Researcher: The target is a putative exported protein from Cupriavidus.

Target sequence: MTAGTLPRTEAVKSMQMLGRFFLCFVTALKCQYSSAHEKREFNPIPMASAMVMTNNQMLEFNTAGFGKTNHHVVPLEIITNTSTHIKVGDYNFDGALDFCISYVDEGKRTYTINRIFIFSKSTMTFEEIFPNCGDEFINLKVDVARRRLISTYSLGNVAMRCSTKPRVKS

Starting minibinder: DPDIEIEFVDDDIIDVTITVPGDRSALSDALNDFLDAVKAQGYNYDILIFSSRRNRRRGTRTVRLRLRLSPQ

Folding the sequences together gives this model.
């Protein structure tokens, strides 16, 4: 069966794509390969499944459960050749499993950047959360006893402690 | 509003360029809205090529991807 009409009339530049392939081929001999891809499969809740995959260019996650399936793609702006890791855990302390991706920032100071994605039962997918201070969770520590996410941020040249109480509901 | 350019590279392969003003969330939202629209038209997709970049002078973010489409 033929697929329906694709929007071919909206195409703008085939030559641009050929140029990108040619550049990729030429630079492939000198291309910086990303670290190995990482993939995790887990159940955020007993009746739902998730698959999370990442490299330096993108984060993908798929979820399935209760007659729903979702696929989501998050562009990552990681320019340097660094390893990206996936950790599964309960980051908002609601009993459902979430995930965190982490990588080392190679800037003036070496520190770990963490991006946290919380499972939402109402949407059957993950939503990114952010710290109360600064733009990113830096050097994340999970305080289970106090139900807090502990990170750092810079105020001038001084590293400061940030405590975030994550939202239970996405 | 996102700027979406689509080009057929082969009968079942398209190149998509999505440019938005704004932050990472705006880019991610536009990308996933587009992918949802592809599925709504009856296609599954495989991502063959993916890259993104930021234009600080124009205040825009761009993602480029190559998709192989298949009927559901």
């Amino acid at each position: 069966m033929t697929a329906g009409t694709l929007p071919r009339t909206e195409a703008v530049k085939s030559m641009q794509m050929l140029g990108r392939f040619f550049l990729c081929f030429v630079t492939a001999l000198k291309c910086q390969y990303s670290s190995a891809h990482e993939k995790r499969e887990f159940n955020p809740i007993p009746m739902a499944s998730a698959m999370v995959m990442t490299n330096n260019q993108m984060l993908e996650f798929n979820t399935a459960g209760f007659g729903k399936t979702n696929h989501h793609v998050v562009p990552l702006e990681i320019i340097t050749n660094t390893s990206t890791h996936i950790k599964v855990g309960d980051y908002n302390f609601d009993g459902a499993l979430d995930f965190c991706i982490s990588y080392v920032d190679e800037g003036k100071r070496t520190y770990t950047i963490n991006r946290i994605f919380i499972f939402s039962k109402s949407t059957m997918t993950f939503e990114e959360i952010f710290p109360n201070c600064g733009d990113e969770f830096i050097n994340l520590k999970v305080d289970v006893a106090r139900r807090r996410l502990i990170s750092t941020y810079s105020l001038g040249n001084v590293a400061m402690r940030c405590s975030t109480k994550p939202r239970v509901k996405s | 509003d996102p700027d979406i350019e689509i080009e057929f590279v082969d009968d079942d392969i398209i190149d998509v360029t999505i440019t938005v003003p704004g932050d990472r969330s705006a880019l991610s939202d536009a990308l996933n809205d587009f992918l949802d629209a592809v599925k709504a038209q009856g296609y599954n997709y495989d991502i063959l090529i993916f890259s993104s970049r930021r234009n600080r002078r124009r205040g825009t973010r761009t993602v480029r991807l190559r998709l192989r489409l298949s009927p559901q």

Modeller: All structures and outcomes here are computed predictions, scored at the interface, rather than measurements.

Researcher: What does E7N/F50D do to the starting binder, our initial reference?

Modeller: Binder Glu7 has no stable contact, while Phe50 rests against target Gln57, Met58, Val73 and Pro75. The variant is predicted to bind far worse. No reliable pose emerges, plausibly because a charged aspartate is costly to bury in that largely nonpolar patch.

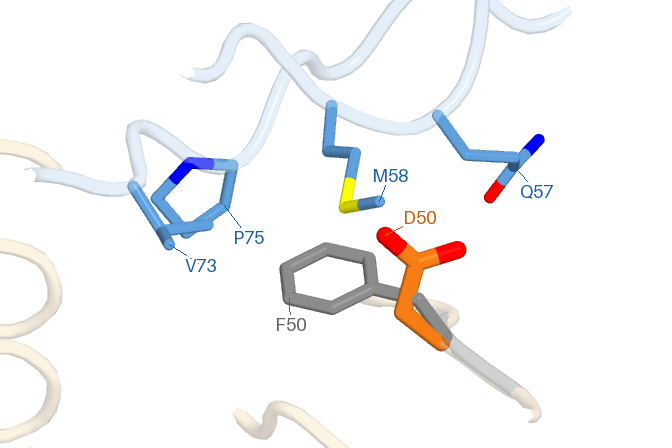
F50D overlaid on the earlier pose near target Gln57, Met58, Val73 and Pro75, with the old side chain gray, the new one orange and target residues blue. In every panel, a dashed line is a polar contact in that particular model; the text counts only contacts that most of the models share.

Researcher: What about I6M/R24S?

Modeller: Binder Ile6 has no regular partner; Arg24 forms a salt bridge with target Glu136, near the like-charged Arg115. Predicted affinity decreases. In a different pose, the methionine grazes target Met15 and the serine grazes Glu77, probably too little to replace the salt bridge.

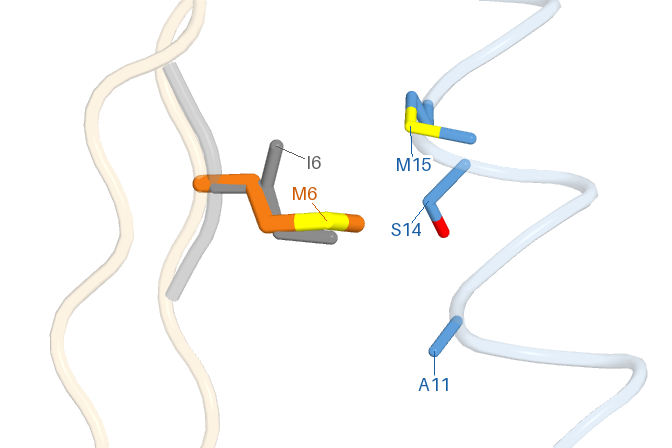
I6M beside target Ala11, Ser14 and Met15.

Researcher: And D46K/F50L?

Modeller: Binder Asp46 makes no lasting contact, and Phe50 covers the target patch around Met58. This pair is expected to help, and becomes the reference. The lysine stays free, while the leucine packs against target Met58 and Pro75. The pose shifts, bringing binder Ile47 onto target Val73 and binder Val63 onto target Pro75. A smaller, still hydrophobic residue may let its neighbours settle closer, though neither edit is tested alone.

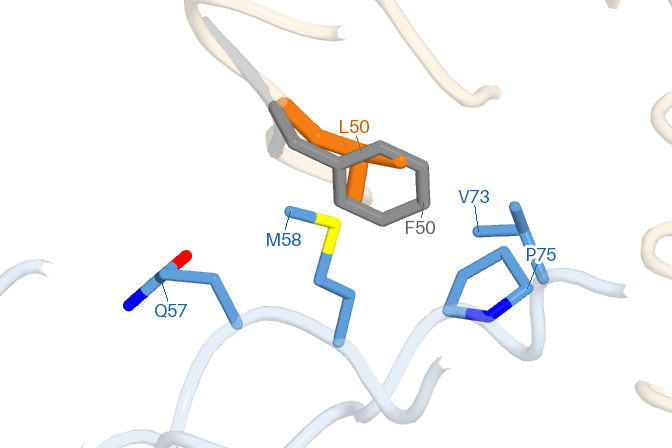
F50L with target Gln57, Met58, Val73 and Pro75.

Researcher: How does L31V/V63M fare?

Modeller: Leu31, on the binder's helix, lies against target Val73 and Pro75, and binder Val63 meets the same proline from a strand. The edits are predicted to weaken binding greatly. The binder cannot be placed with confidence; shortening one side chain while lengthening the other may spoil a close fit.

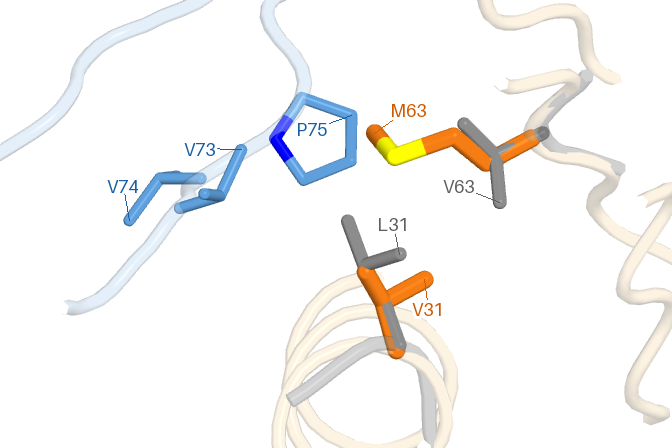
L31V/V63M overlaid on the earlier pose near target Val73, Val74 and Pro75.

Researcher: What happens with R24N alone?

Modeller: In the reference, binder Arg24 lies against target Arg115 and forms salt bridges with Glu128 and Glu136. Predicted affinity decreases sharply. The pose moves, and asparagine only brushes target Val74, Pro75 and Arg115. Arginine's reach and charge apparently matter more than any repulsion from its positive neighbour.

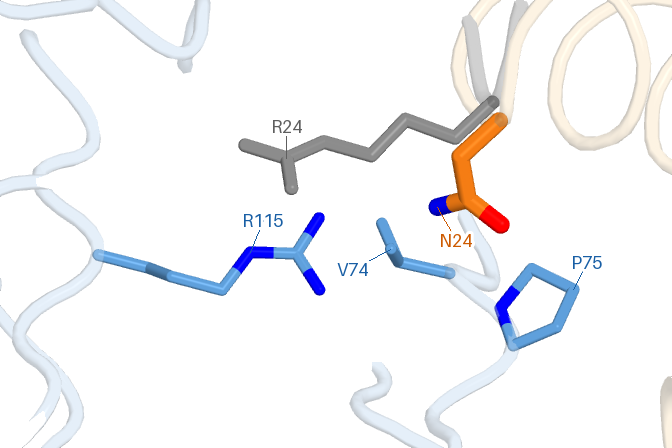
R24N among target Val74, Pro75 and Arg115.

Researcher: And R24Q/N32H?

Modeller: Binder Arg24 holds those salt bridges, while Asn32 packs against target His72 and hydrogen-bonds to it and to the Val73 backbone. This variant is far inferior by the score. It has no dependable pose. Glutamine lacks the charge, and histidine may not reproduce asparagine's bonding geometry, so either could be responsible.

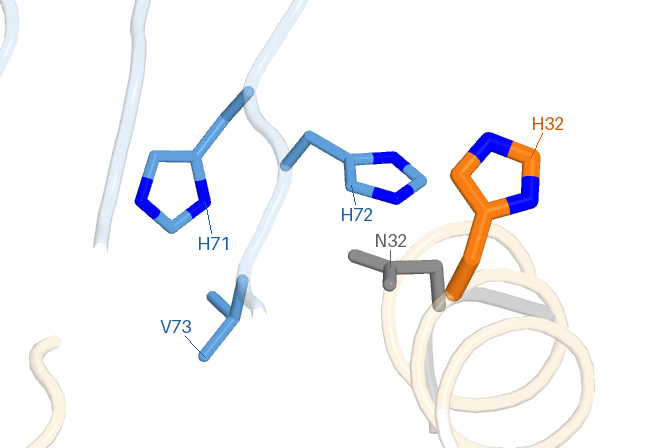
N32H overlaid on the earlier pose near target His71, His72 and Val73.

Researcher: What comes of S25L/I47V?

Modeller: Binder Ser25 just reaches target Phe130, and binder Ile47 sits against target Met58 and Val73. Predicted affinity is about the same, so the reference stays. In a shifted pose, the leucine packs against target Phe130, while the valine keeps only Met58. The gain and loss may cancel.

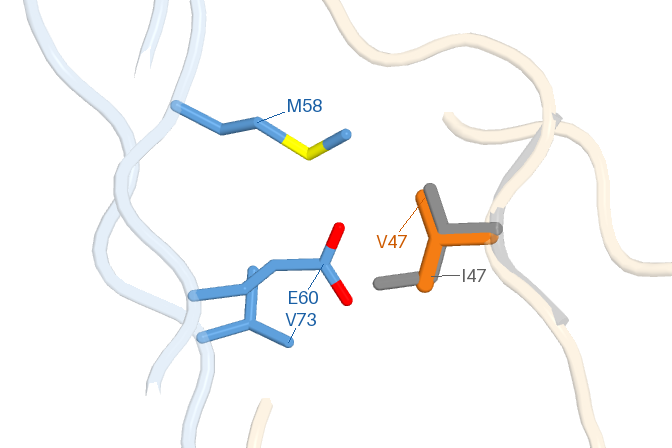
I47V with target Met58, Glu60 and Val73.

Researcher: How about F8P/S70T?

Modeller: Neither Phe8 nor Ser70, both on binder strands, consistently touches the target in the reference. The variant is predicted to bind better and becomes the new reference. The pose shifts, but neither new residue finds a steady partner, so the contacts do not explain the gain.

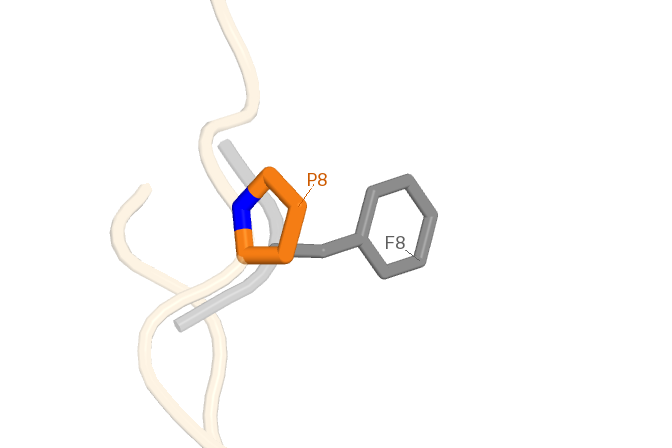
F8P, with no target residue close enough to draw.

Researcher: What does S28T do?

Modeller: Ser28, on the binder's helix, hydrogen-bonds to the backbone of target Val73. The edit is predicted to strengthen binding and is carried forward. As the pose adjusts, packing against target Val74 replaces that bond. Threonine's extra methyl group probably suits this nonpolar spot.

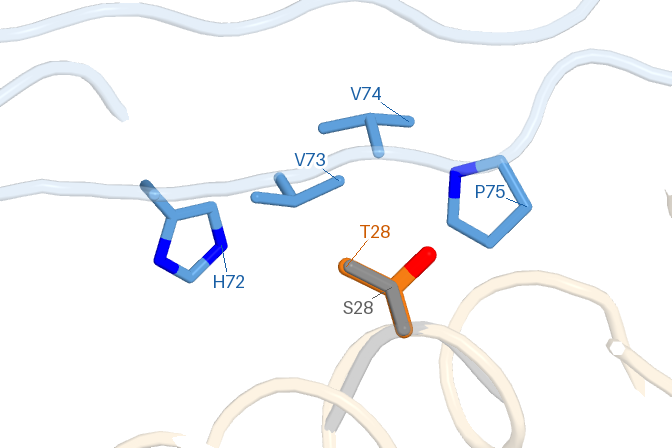
S28T beside target His72, Val73, Val74 and Pro75.

Researcher: And S52L?

Modeller: Binder Ser52 hydrogen-bonds from its strand to the backbone of target Leu76. Replacing it is expected to hurt. Leucine packs against target Pro75 and Glu77, but its side chain cannot make that bond, and in the shifted pose binder Leu27 loses target Pro75. The added bulk seems not to repay those losses.

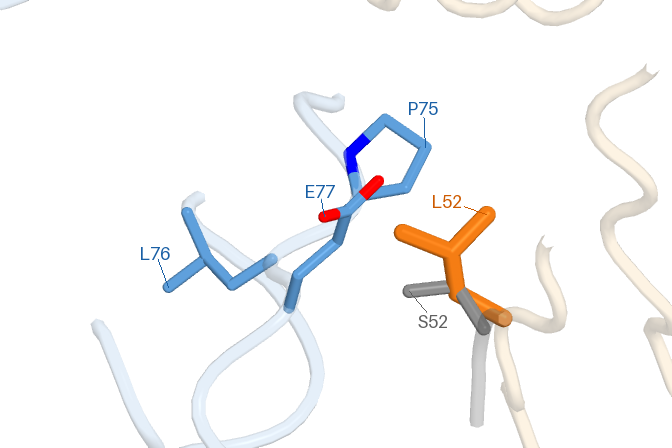
S52L near target Pro75, Leu76 and Glu77.

Researcher: How does Q41Y/V63F compare?

Modeller: Binder Gln41 leans on target Val12, and binder Val63 on target Pro75. The variant is predicted to bind much worse. Tyrosine finds no stable contact, although phenylalanine retains the proline and binder Arg61 gains packing against target Glu77. The larger rings may force a poorer pose, but their effects cannot be separated.

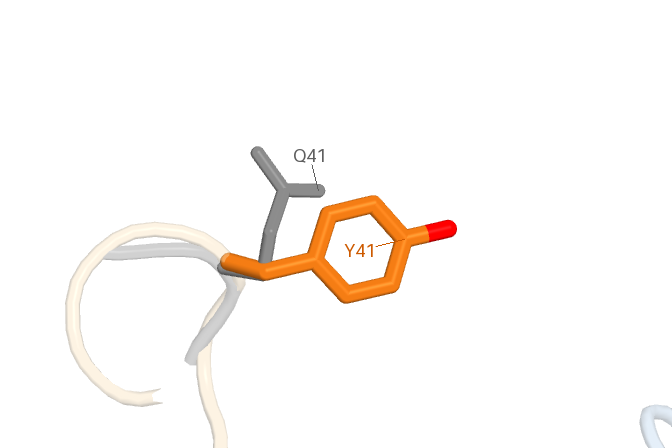
Q41Y, with no target residue near enough to show.

Researcher: What about R54H?

Modeller: Binder Arg54 only skims target Glu77. The edit is expected to make little difference, and is not kept. The pose shifts and histidine skims the same residue, suggesting that this position contributes little.

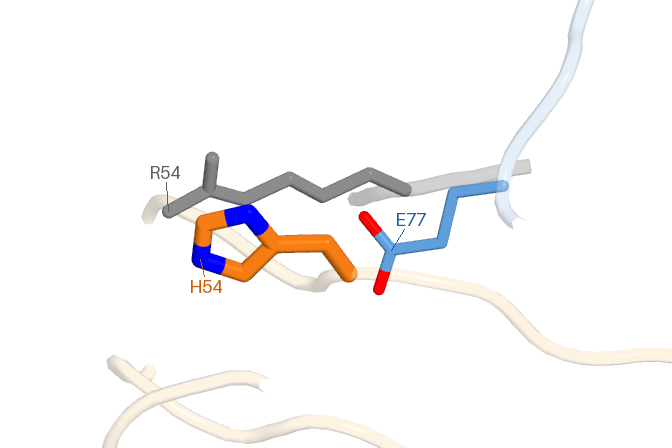
R54H beside target Glu77.

Researcher: And Q41A/R56P?

Modeller: Binder Gln41 contacts target Val12, while Arg56, in a binder loop, has no fixed partner. By the score, the variant is about level with the reference, which stays. Neither new residue makes a steady contact, and the pose shifts to pack binder Arg54 against target Glu77. The glutamine's contact appears dispensable, or is compensated here.

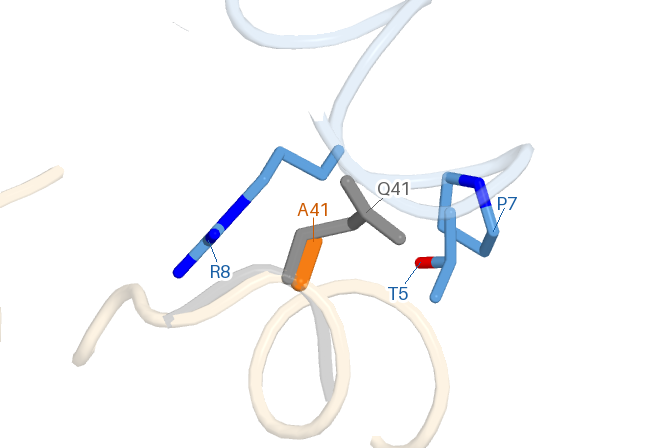
Q41A with target Thr5, Pro7 and Arg8.

Researcher: What is the effect of D11Q/Y45Q?

Modeller: Asp11, in a binder loop, lightly touches target Leu23; binder Tyr45 both packs against and hydrogen-bonds to target His71. The pair is expected to hurt badly. Neither glutamine holds a contact. The binder shifts, and its Ile49 gains target Gln57 and Met58, but its Ile47 loses target Met58 and Val73, and its Leu50 loses target Met58. The tyrosine may anchor this strand, though its edit is not isolated.

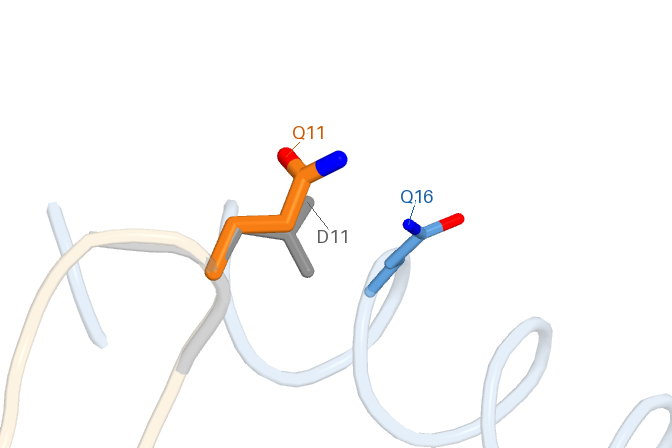
D11Q near target Gln16.

Researcher: How does T28V/Y43T do?

Modeller: Binder Thr28 rests on target Val74, and binder Tyr43 on target Met15. Predicted affinity decreases steeply. Valine preserves the packing at position 28, but the threonine at 43 has no lasting contact. With the pose displaced, binder Leu27, Ile47 and Leu50 lose target Pro75, Val73 and Met58, respectively. Removing the aromatic ring is a plausible cause, although losing the hydroxyl at 28 could also matter.

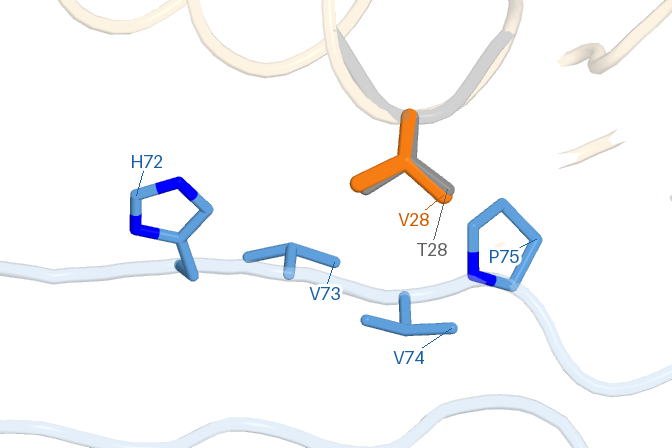
T28V with target His72, Val73, Val74 and Pro75.

Researcher: Which design is best overall?

Modeller: The one carrying F8P/S28T/D46K/F50L/S70T. It is predicted to bind far better than the start, with a confidently modelled interface.

Final sequence: DPDIEIEPVDDDIIDVTITVPGDRSALTDALNDFLDAVKAQGYNYKILILSSRRNRRRGTRTVRLRLRLTPQ

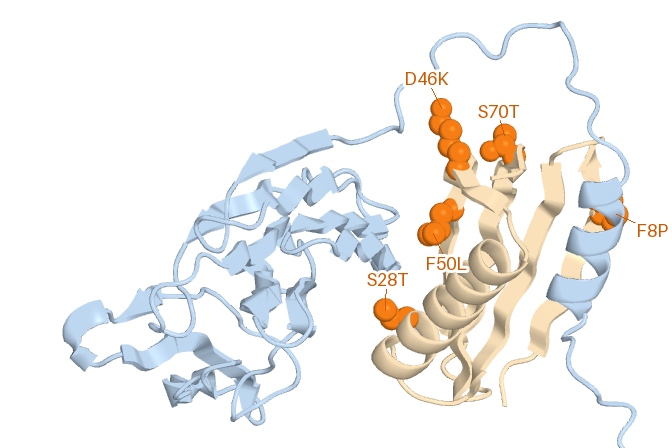
The final complex, with the target pale blue, the binder pale orange and side chains that differ from the start as orange spheres.

Researcher: What does this target want from a binder?

Modeller: The predictions favor moderately sized side chains covering target Met58, Val73, Val74 and Pro75: binder Leu27, Thr28, Leu31, Ile47, Leu50 and Val63. Around that nonpolar patch, they favor a long, positive residue at binder position 24 to reach target Glu128 and Glu136, and small hydrogen-bonding residues, binder Asn32 and Ser52, to meet the target backbone. Binder Tyr43 and Tyr45 add aromatic packing against target Met15 and His71.

Single edits support the choices at binder positions 24, 28 and 52; the rest lean on paired edits and modelled contacts. The predictions argue against neutralizing position 24 or trading the hydroxyl at 52 for bulk and, less certainly, against burying a charge at 50, shortening 31, enlarging 63 or removing either of those tyrosines.